Researcher: A phenylalanine stands out from a helix of Mediator of RNA polymerase II transcription subunit 28, from flowering plants, at the site covered by a 64-residue minibinder.

The target sequence is: MSEVQQESPVLSLPLPTPSQSQQHKQWEEMMACVAALEAALLPCLPARELQAVDRSAHSSHQIDVERHARDFMEAAKKLQLYFISLQHEDQPTKEEMLRKEISIMEDELKIKSELIRKHKNLIEAWRKELKEQLDRHITELQRV

The starting binder is: PSAADRAFSEATIQLILNTFGGVLSDDLVDYYYRRFREAADEDDHEKFFAVLRAFILRLVKELQ

Co-folded model of the target and the binder:
Amino acid sequence: MSEVQQESPVLSLPLPTPSQSQQHKQWEEMMACVAALEAALLPCLPARELQAVDRSAHSSHQIDVERHARDFMEAAKKLQLYFISLQHEDQPTKEEMLRKEISIMEDELKIKSELIRKHKNLIEAWRKELKEQLDRHITELQRV
Amino acid sequence: PSAADRAFSEATIQLILNTFGGVLSDDLVDYYYRRFREAADEDDHEKFFAVLRAFILRLVKELQ
């Protein structure tokens, strides 16, 4: 008995197609990602009204850099996935999606490595200054 | 802008372009680099973010 493999898949049920609502939601989500990029980048730019004021605010900015880098990469990843969806009406293969994710992760590692290196140098400078201040304090205590 | 401020803004611009710029031609990447560089050298955050929004919208246009 030869049966035709012409199956009537249950998956052929008519899907709802909420076209305009989904397009507006995707656009709004994209614009939210842009706003998140801007918020993450603002601390990385020089202050427009920054004047020569002696303050030690460096530590609070330095501690937050990892958080700002994470926020940037999360927004960038969402935005890149939106761009991928624009390029392909048919879904990319699983292999293509995984390769793109790897590329995004590699770029993230590069960015994190650069930020870590810059902040390690700053932290070492502060450790050196603290050691110098401690050495001066010990010297003062040894003054008669 | 100080040399440290210029180096930091350069890293920020390169971060943006390396993250997204592979879709654009080298000429367009160079164009947006120059616009970002100009805004950062002027210390104009509003101009910098306007360039960022224009860059993202250009990416959307190129992918549609």

Modeller: Every structure and outcome here comes from comparing computed models, and none is measured.

Researcher: Binder Thr19, on helix 1, hydrogen-bonds through its backbone to target Gln80, and binder Arg53, on helix 3, forms a salt bridge with target Glu38. Tell me if Thr19Trp with Arg53Val compromises binding.

Modeller: Yes, predicted binding is severely compromised. No reliable pose emerges. The lost charge pair or the added bulk could be responsible.

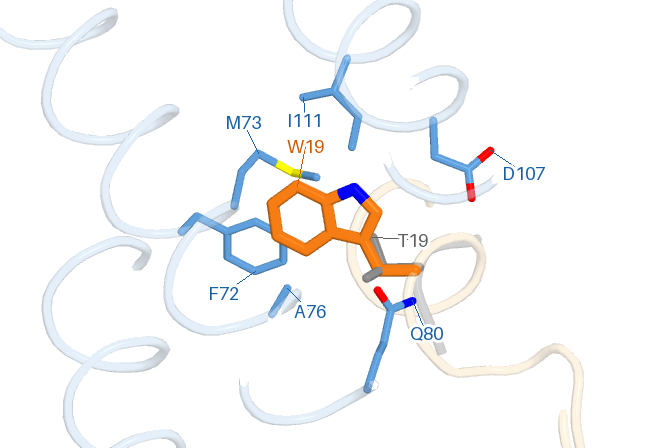
Thr19Trp is overlaid on the earlier pose near target Phe72, Ala76 and Gln80, with the old side chain gray, the new orange and target residues blue. Only one of the repeated predictions is pictured each time, with dashes for its possible hydrogen bonds; the text counts only contacts that most of the models share.

Researcher: Binder Ile56 rests on target Val34, while binder Val60 grazes target Met30, Tyr82, Phe83 and Leu86. In what direction, if any, would Ile56Lys with Val60Phe move binding?

Modeller: Sharply downward, by prediction. The binder's placement becomes uncertain, perhaps from putting a charge or a large ring against a mostly nonpolar patch.

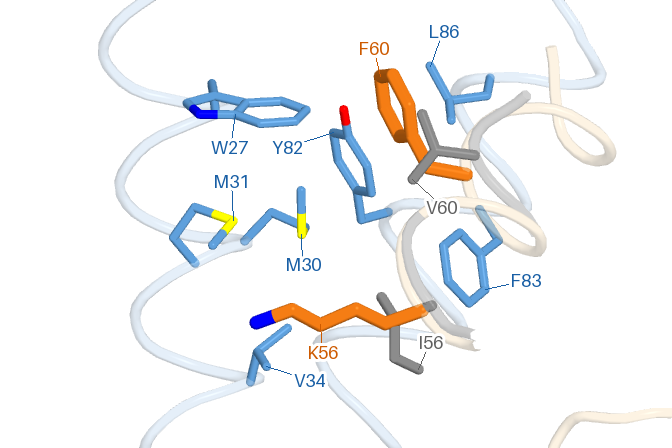
Ile56Lys and Val60Phe are overlaid on the earlier pose near target Met30, Val34 and Phe83.

Researcher: Binder Val23, on helix 1, has no consistent target contact. What would you expect Val23Trp to do to binding strength?

Modeller: Probably strengthen it, so this becomes the baseline. The tryptophan lies against target Gln80, Phe83 and Gln87, and hydrogen-bonds to Gln87. Its ring apparently spans a gap that valine cannot.

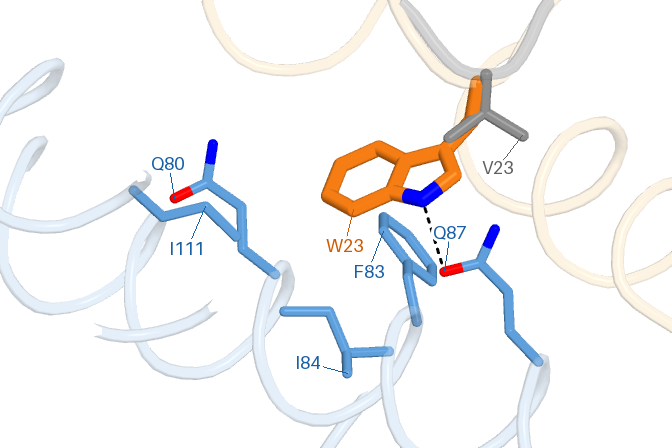
Val23Trp is shown near target Gln80, Phe83 and Gln87, with the old binder overlaid on the new pose.

Researcher: Binder Phe49 contacts target Glu38, Leu41, Leu42 and Leu45. Should Phe49Asn be avoided when combined with Thr19Ser, Trp23Thr and Arg53Asn, at the contacts already described?

Modeller: Yes, predicted binding drops steeply, with no dependable pose. Removing two aromatics and a salt bridge probably strips away too much, though no single edit can be blamed.

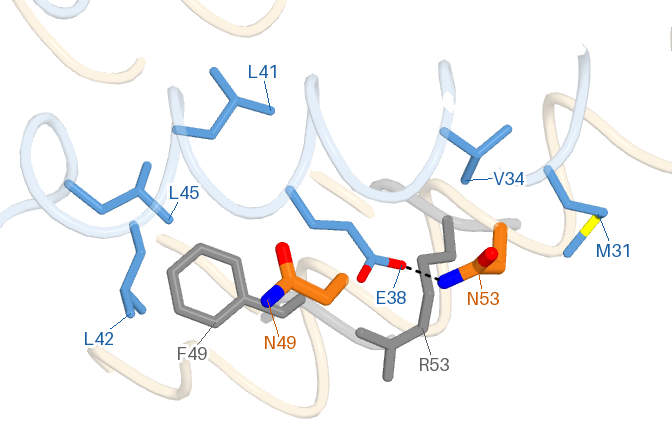
Phe49Asn and Arg53Asn are shown near target Glu38, Leu41, Leu42 and Leu45.

Researcher: The binder's terminal Gln64 only brushes target Leu86. Is Gln64Tyr harmful or helpful to the complex?

Modeller: Very harmful, in the prediction. The tyrosine hydrogen-bonds to target Gln23, but binder Trp23 loses its bond to target Gln87. The new contact may shift the binder out of a better fit.

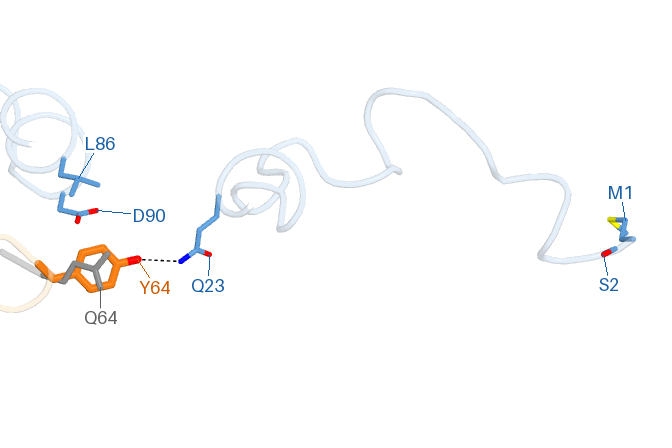
Gln64Tyr is shown near target Gln23, Leu86 and Asp90.

Researcher: Binder His45 touches target Leu45 and hydrogen-bonds to the backbone of target Pro46, while binder Phe49 covers the nearby leucines. Is binding gained or reduced with His45Val and Phe49Asn?

Modeller: Greatly reduced, as modelled. The valine keeps target Leu45 and binder Thr12 gains target Cys44, but the asparagine retains only target Glu38. A small polar group probably covers the leucines poorly, although the histidine's bond is lost too.

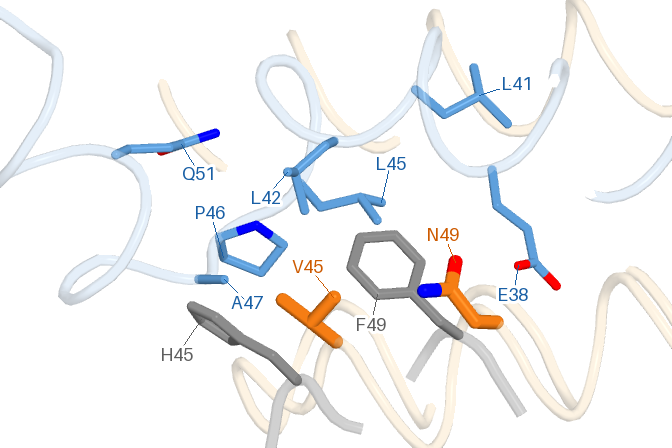
His45Val and Phe49Asn are shown near target Glu38, Leu42, Leu45 and Pro46.

Researcher: Binder Phe8, on helix 1, skims target Cys44, and binder Asp43, in a loop, skims target Pro46. Tell me if Phe8Arg with Asp43Leu compromises binding.

Modeller: It doesn't; it strengthens predicted binding, and both edits join the baseline. The arginine meets target Cys44 and hydrogen-bonds to the backbone of target Pro43. The leucine settles against target Pro46 and Arg48, and binder His45 picks up target Leu42. Either edit could improve the grip on this target loop.

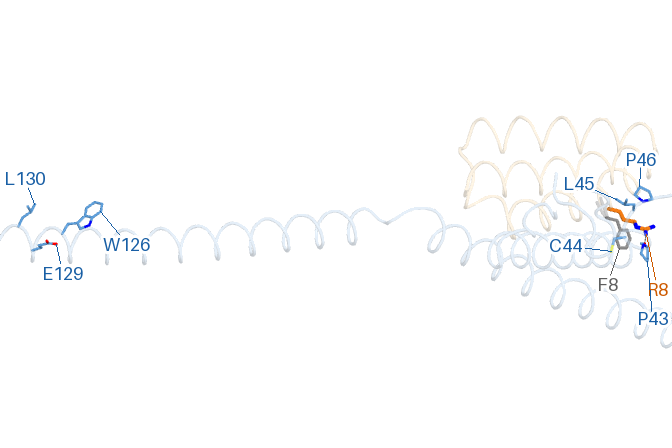
Phe8Arg is shown near target Pro43, Cys44 and Pro46.

Researcher: Binder Thr12 touches target Leu45, part of the patch under binder Phe49. Which way, if any, would Thr12Val with Phe49Ile move binding?

Modeller: Predicted binding stays about level, so neither is kept. The isoleucine holds target Glu38 and Leu42 but loses Leu41 and Leu45. The valine touches target Cys44 and Leu45, and binder Leu52 and Arg53 press against target Glu38, possibly compensating.

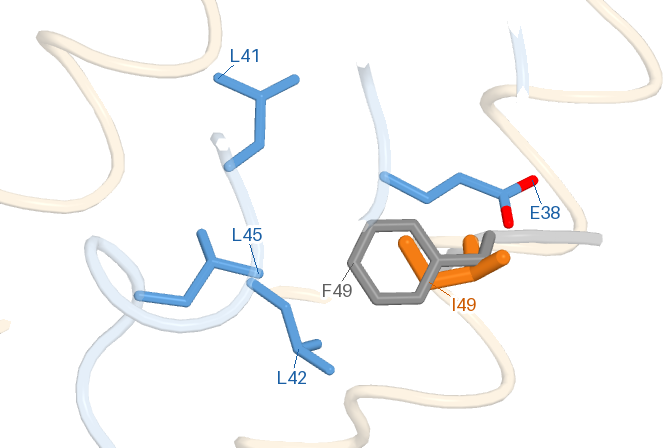
Phe49Ile is shown near target Glu38, Leu41, Leu42 and Leu45.

Researcher: Binder Trp23 engages target Gln80, Phe83 and Gln87, while binder Leu57 grazes target Trp27 and Met30. What do you expect from Trp23Lys with Leu57Ile?

Modeller: I expect weaker binding. The lysine scarcely reaches target Gln87, the isoleucine has no stable partner, and binder Leu63 loses target Leu86. Losing the ring is the likelier cause, given its earlier benefit.

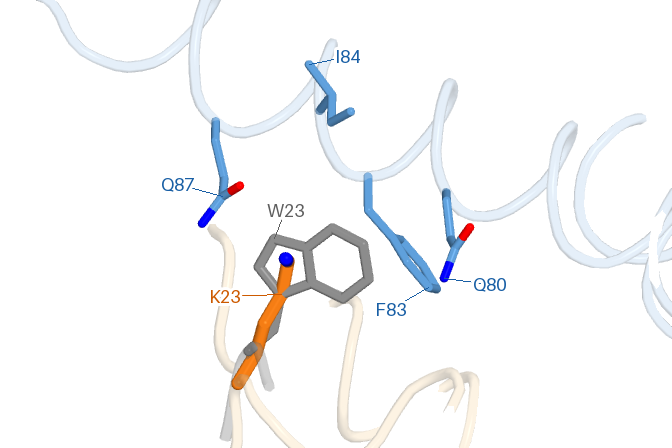
Trp23Lys is shown near target Gln80, Phe83 and Gln87.

Researcher: Binder Thr12 still sits against target Leu45. Should Thr12Met be avoided?

Modeller: Not necessarily; it's predicted to be about neutral, and the baseline stands. Methionine reaches target Leu41, Cys44 and Leu45, but binder Arg8 loses its bond to target Pro43. These effects may cancel.

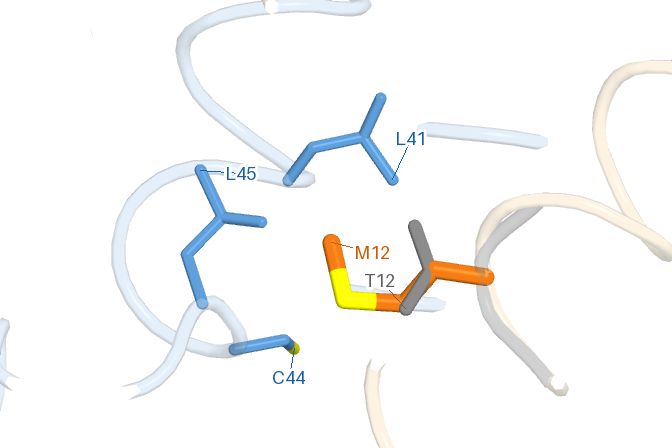
Thr12Met is shown near target Leu41, Cys44 and Leu45, with the old binder overlaid on the new pose.

Researcher: Binder Leu43 leans on target Pro46 and Arg48. Is Leu43Gly harmful or helpful?

Modeller: Neither; it's roughly neutral in the model, and leucine stays. Glycine makes no lasting contact, which suggests that Phe8Arg supplies more of the earlier paired gain.

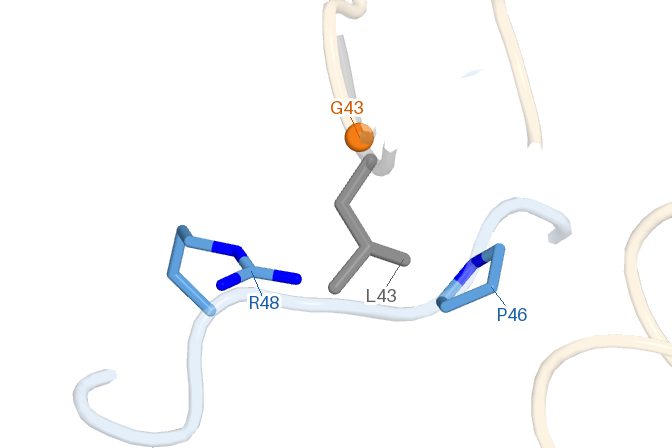
Leu43Gly is shown near target Pro46 and Arg48.

Researcher: Binder Ser9 touches target Pro46, and binder Arg53 pairs with target Glu38. Is binding gained or reduced with Ser9Arg and Arg53Ser?

Modeller: Predicted binding is much reduced. The new arginine keeps target Pro46, but the serine hardly reaches target Val34 or Glu38. Binder Thr12 also loses target Leu45, and binder Leu43 loses target Arg48. The broken salt bridge is a plausible cause, though it isn't isolated.

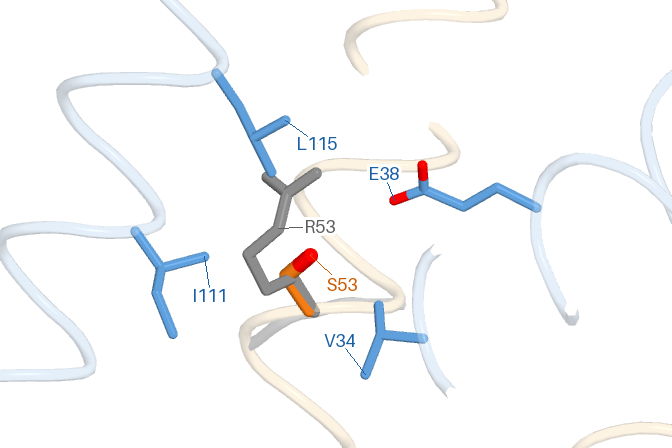
Arg53Ser is shown near target Val34 and Glu38, with the old binder overlaid on the new pose.

Researcher: Binder Ile16, Phe48 and Leu59 touch target Leu41, Leu45 and Phe83, respectively. Binder His45 contacts target Leu42, Leu45, Pro46 and Ala47. Tell me if Ile16Val, His45Val, Phe48Trp and Leu59Ile together compromise binding.

Modeller: They don't; predicted binding improves, and all four enter the baseline. Binder Trp48 spans target Leu41 and Leu45, while binder Val16 only skims target Leu41 and Phe72. Binder Val45 keeps target Leu45 and Ala47, binder Ile59 keeps target Phe83, and binder Trp23 trades target Gln80 for Ile84. The nonpolar surfaces may fit better, but the credit belongs to the set.

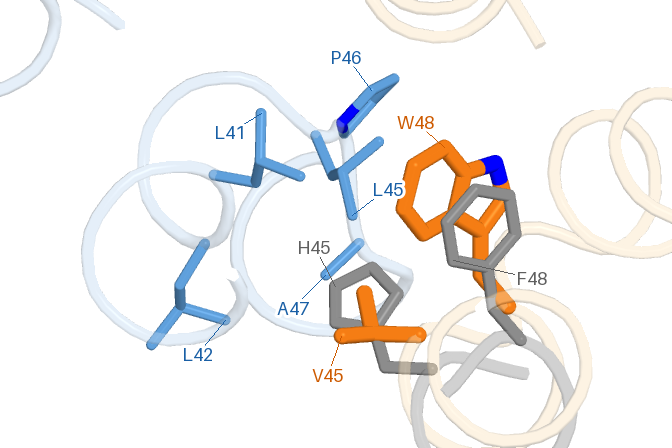
His45Val and Phe48Trp are shown near target Leu41, Leu45 and Ala47.

Researcher: Binder Val16 lightly touches target Leu41 and Phe72, as binder Gln64 does target Leu86. In what direction would Val16Lys with Gln64Asn move binding?

Modeller: Far downward, the model predicts, leaving no trustworthy pose. Burying lysine's charge beside those nonpolar residues is the likelier problem.

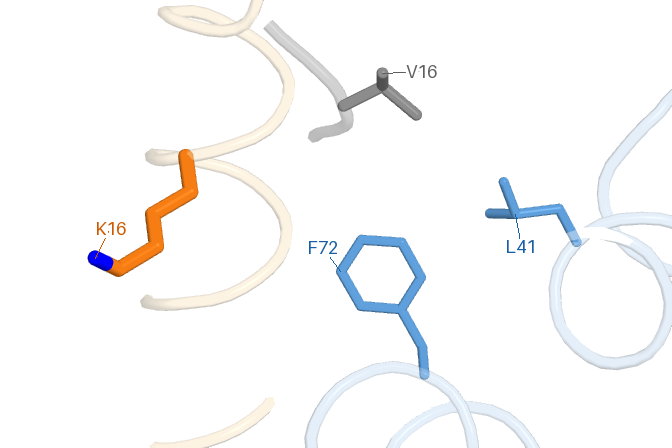
Val16Lys is overlaid on the earlier pose near target Leu41 and Phe72.

Researcher: Binder Trp48 covers target Leu41 and Leu45. What would you expect Trp48Phe to do to binding, if anything?

Modeller: Probably next to nothing, so tryptophan remains. Phenylalanine touches only target Leu45, yet seems sufficient, so the larger ring alone is unlikely to explain the four-edit gain.

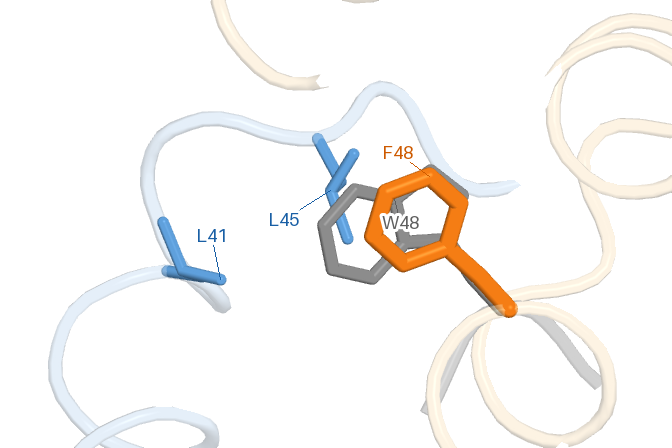
Trp48Phe is shown near target Leu41 and Leu45.

Researcher: Binder Phe20, on helix 1, nestles among target Leu37, Ala76, Leu79, Gln80 and Phe83. Should Phe20Arg be avoided?

Modeller: Yes, predicted binding falls heavily, and no convincing pose remains. This largely hydrophobic pocket presumably cannot repay the cost of taking a charge out of water.

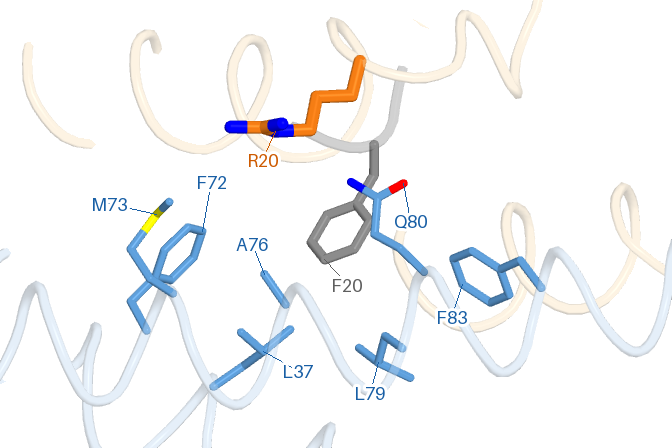
Phe20Arg is overlaid on the earlier pose near target Leu37, Leu79 and Phe83.

Researcher: Binder Phe20 fills that pocket, and binder Ser9 touches target Pro46. Binder Glu42, on helix 2, bonds through its backbone to target Arg48, and binder Leu52 grazes target Leu37, Glu38 and Leu41. Are Ser9Ala, Phe20Tyr, Glu42Gly and Leu52Lys together harmful or helpful?

Modeller: Very harmful, by prediction. The pose is too uncertain for contacts to explain why. A buried hydroxyl, a buried charge or a helix loosened by glycine could each contribute.

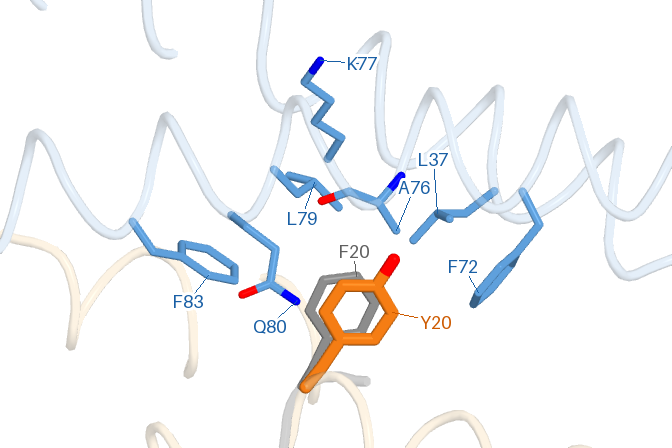
Phe20Tyr is overlaid on the earlier pose near target Leu37, Ala76 and Phe83.

Researcher: Which design is best overall?

Modeller: The one carrying Phe8Arg, Ile16Val, Val23Trp, Asp43Leu, His45Val, Phe48Trp and Leu59Ile. It is predicted to bind far better than the start, with a confidently modelled interface.

Its sequence is: PSAADRARSEATIQLVLNTFGGWLSDDLVDYYYRRFREAADELDVEKWFAVLRAFILRIVKELQ

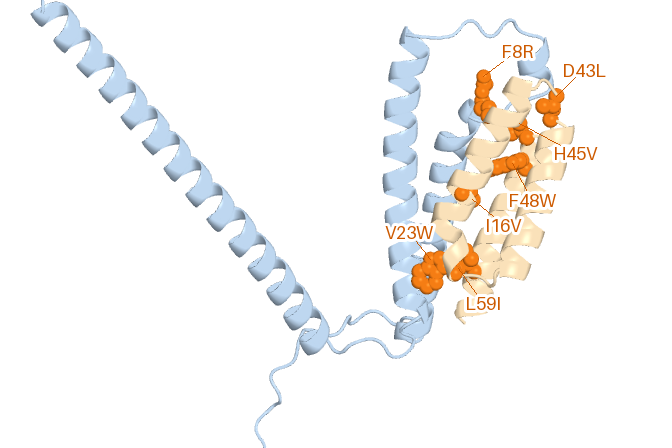
The final complex shows the target in pale blue and the binder in pale orange, with side chains that differ from the start as orange spheres.

Researcher: What does this target want from a binder?

Modeller: The predictions favor aromatics around target Phe83, with binder Phe20 in the pocket and Trp23 alongside, flanked by nonpolar binder residues at 56, 59, 60 and 63. They favor hydrophobic side chains at binder positions 48 and 49 over the target's leucines. From combined edits, they also appear to favor binder Arg53 opposite target Glu38 and binder Arg8 near target Cys44. Binder positions 12 and 43 are more tolerant.

They disfavor arginine at binder position 20 and tyrosine at 64. Less certainly, they also disfavor lysine at binder positions 16, 23, 52 or 56 and asparagine at 49, all of which put polar groups against largely nonpolar surface.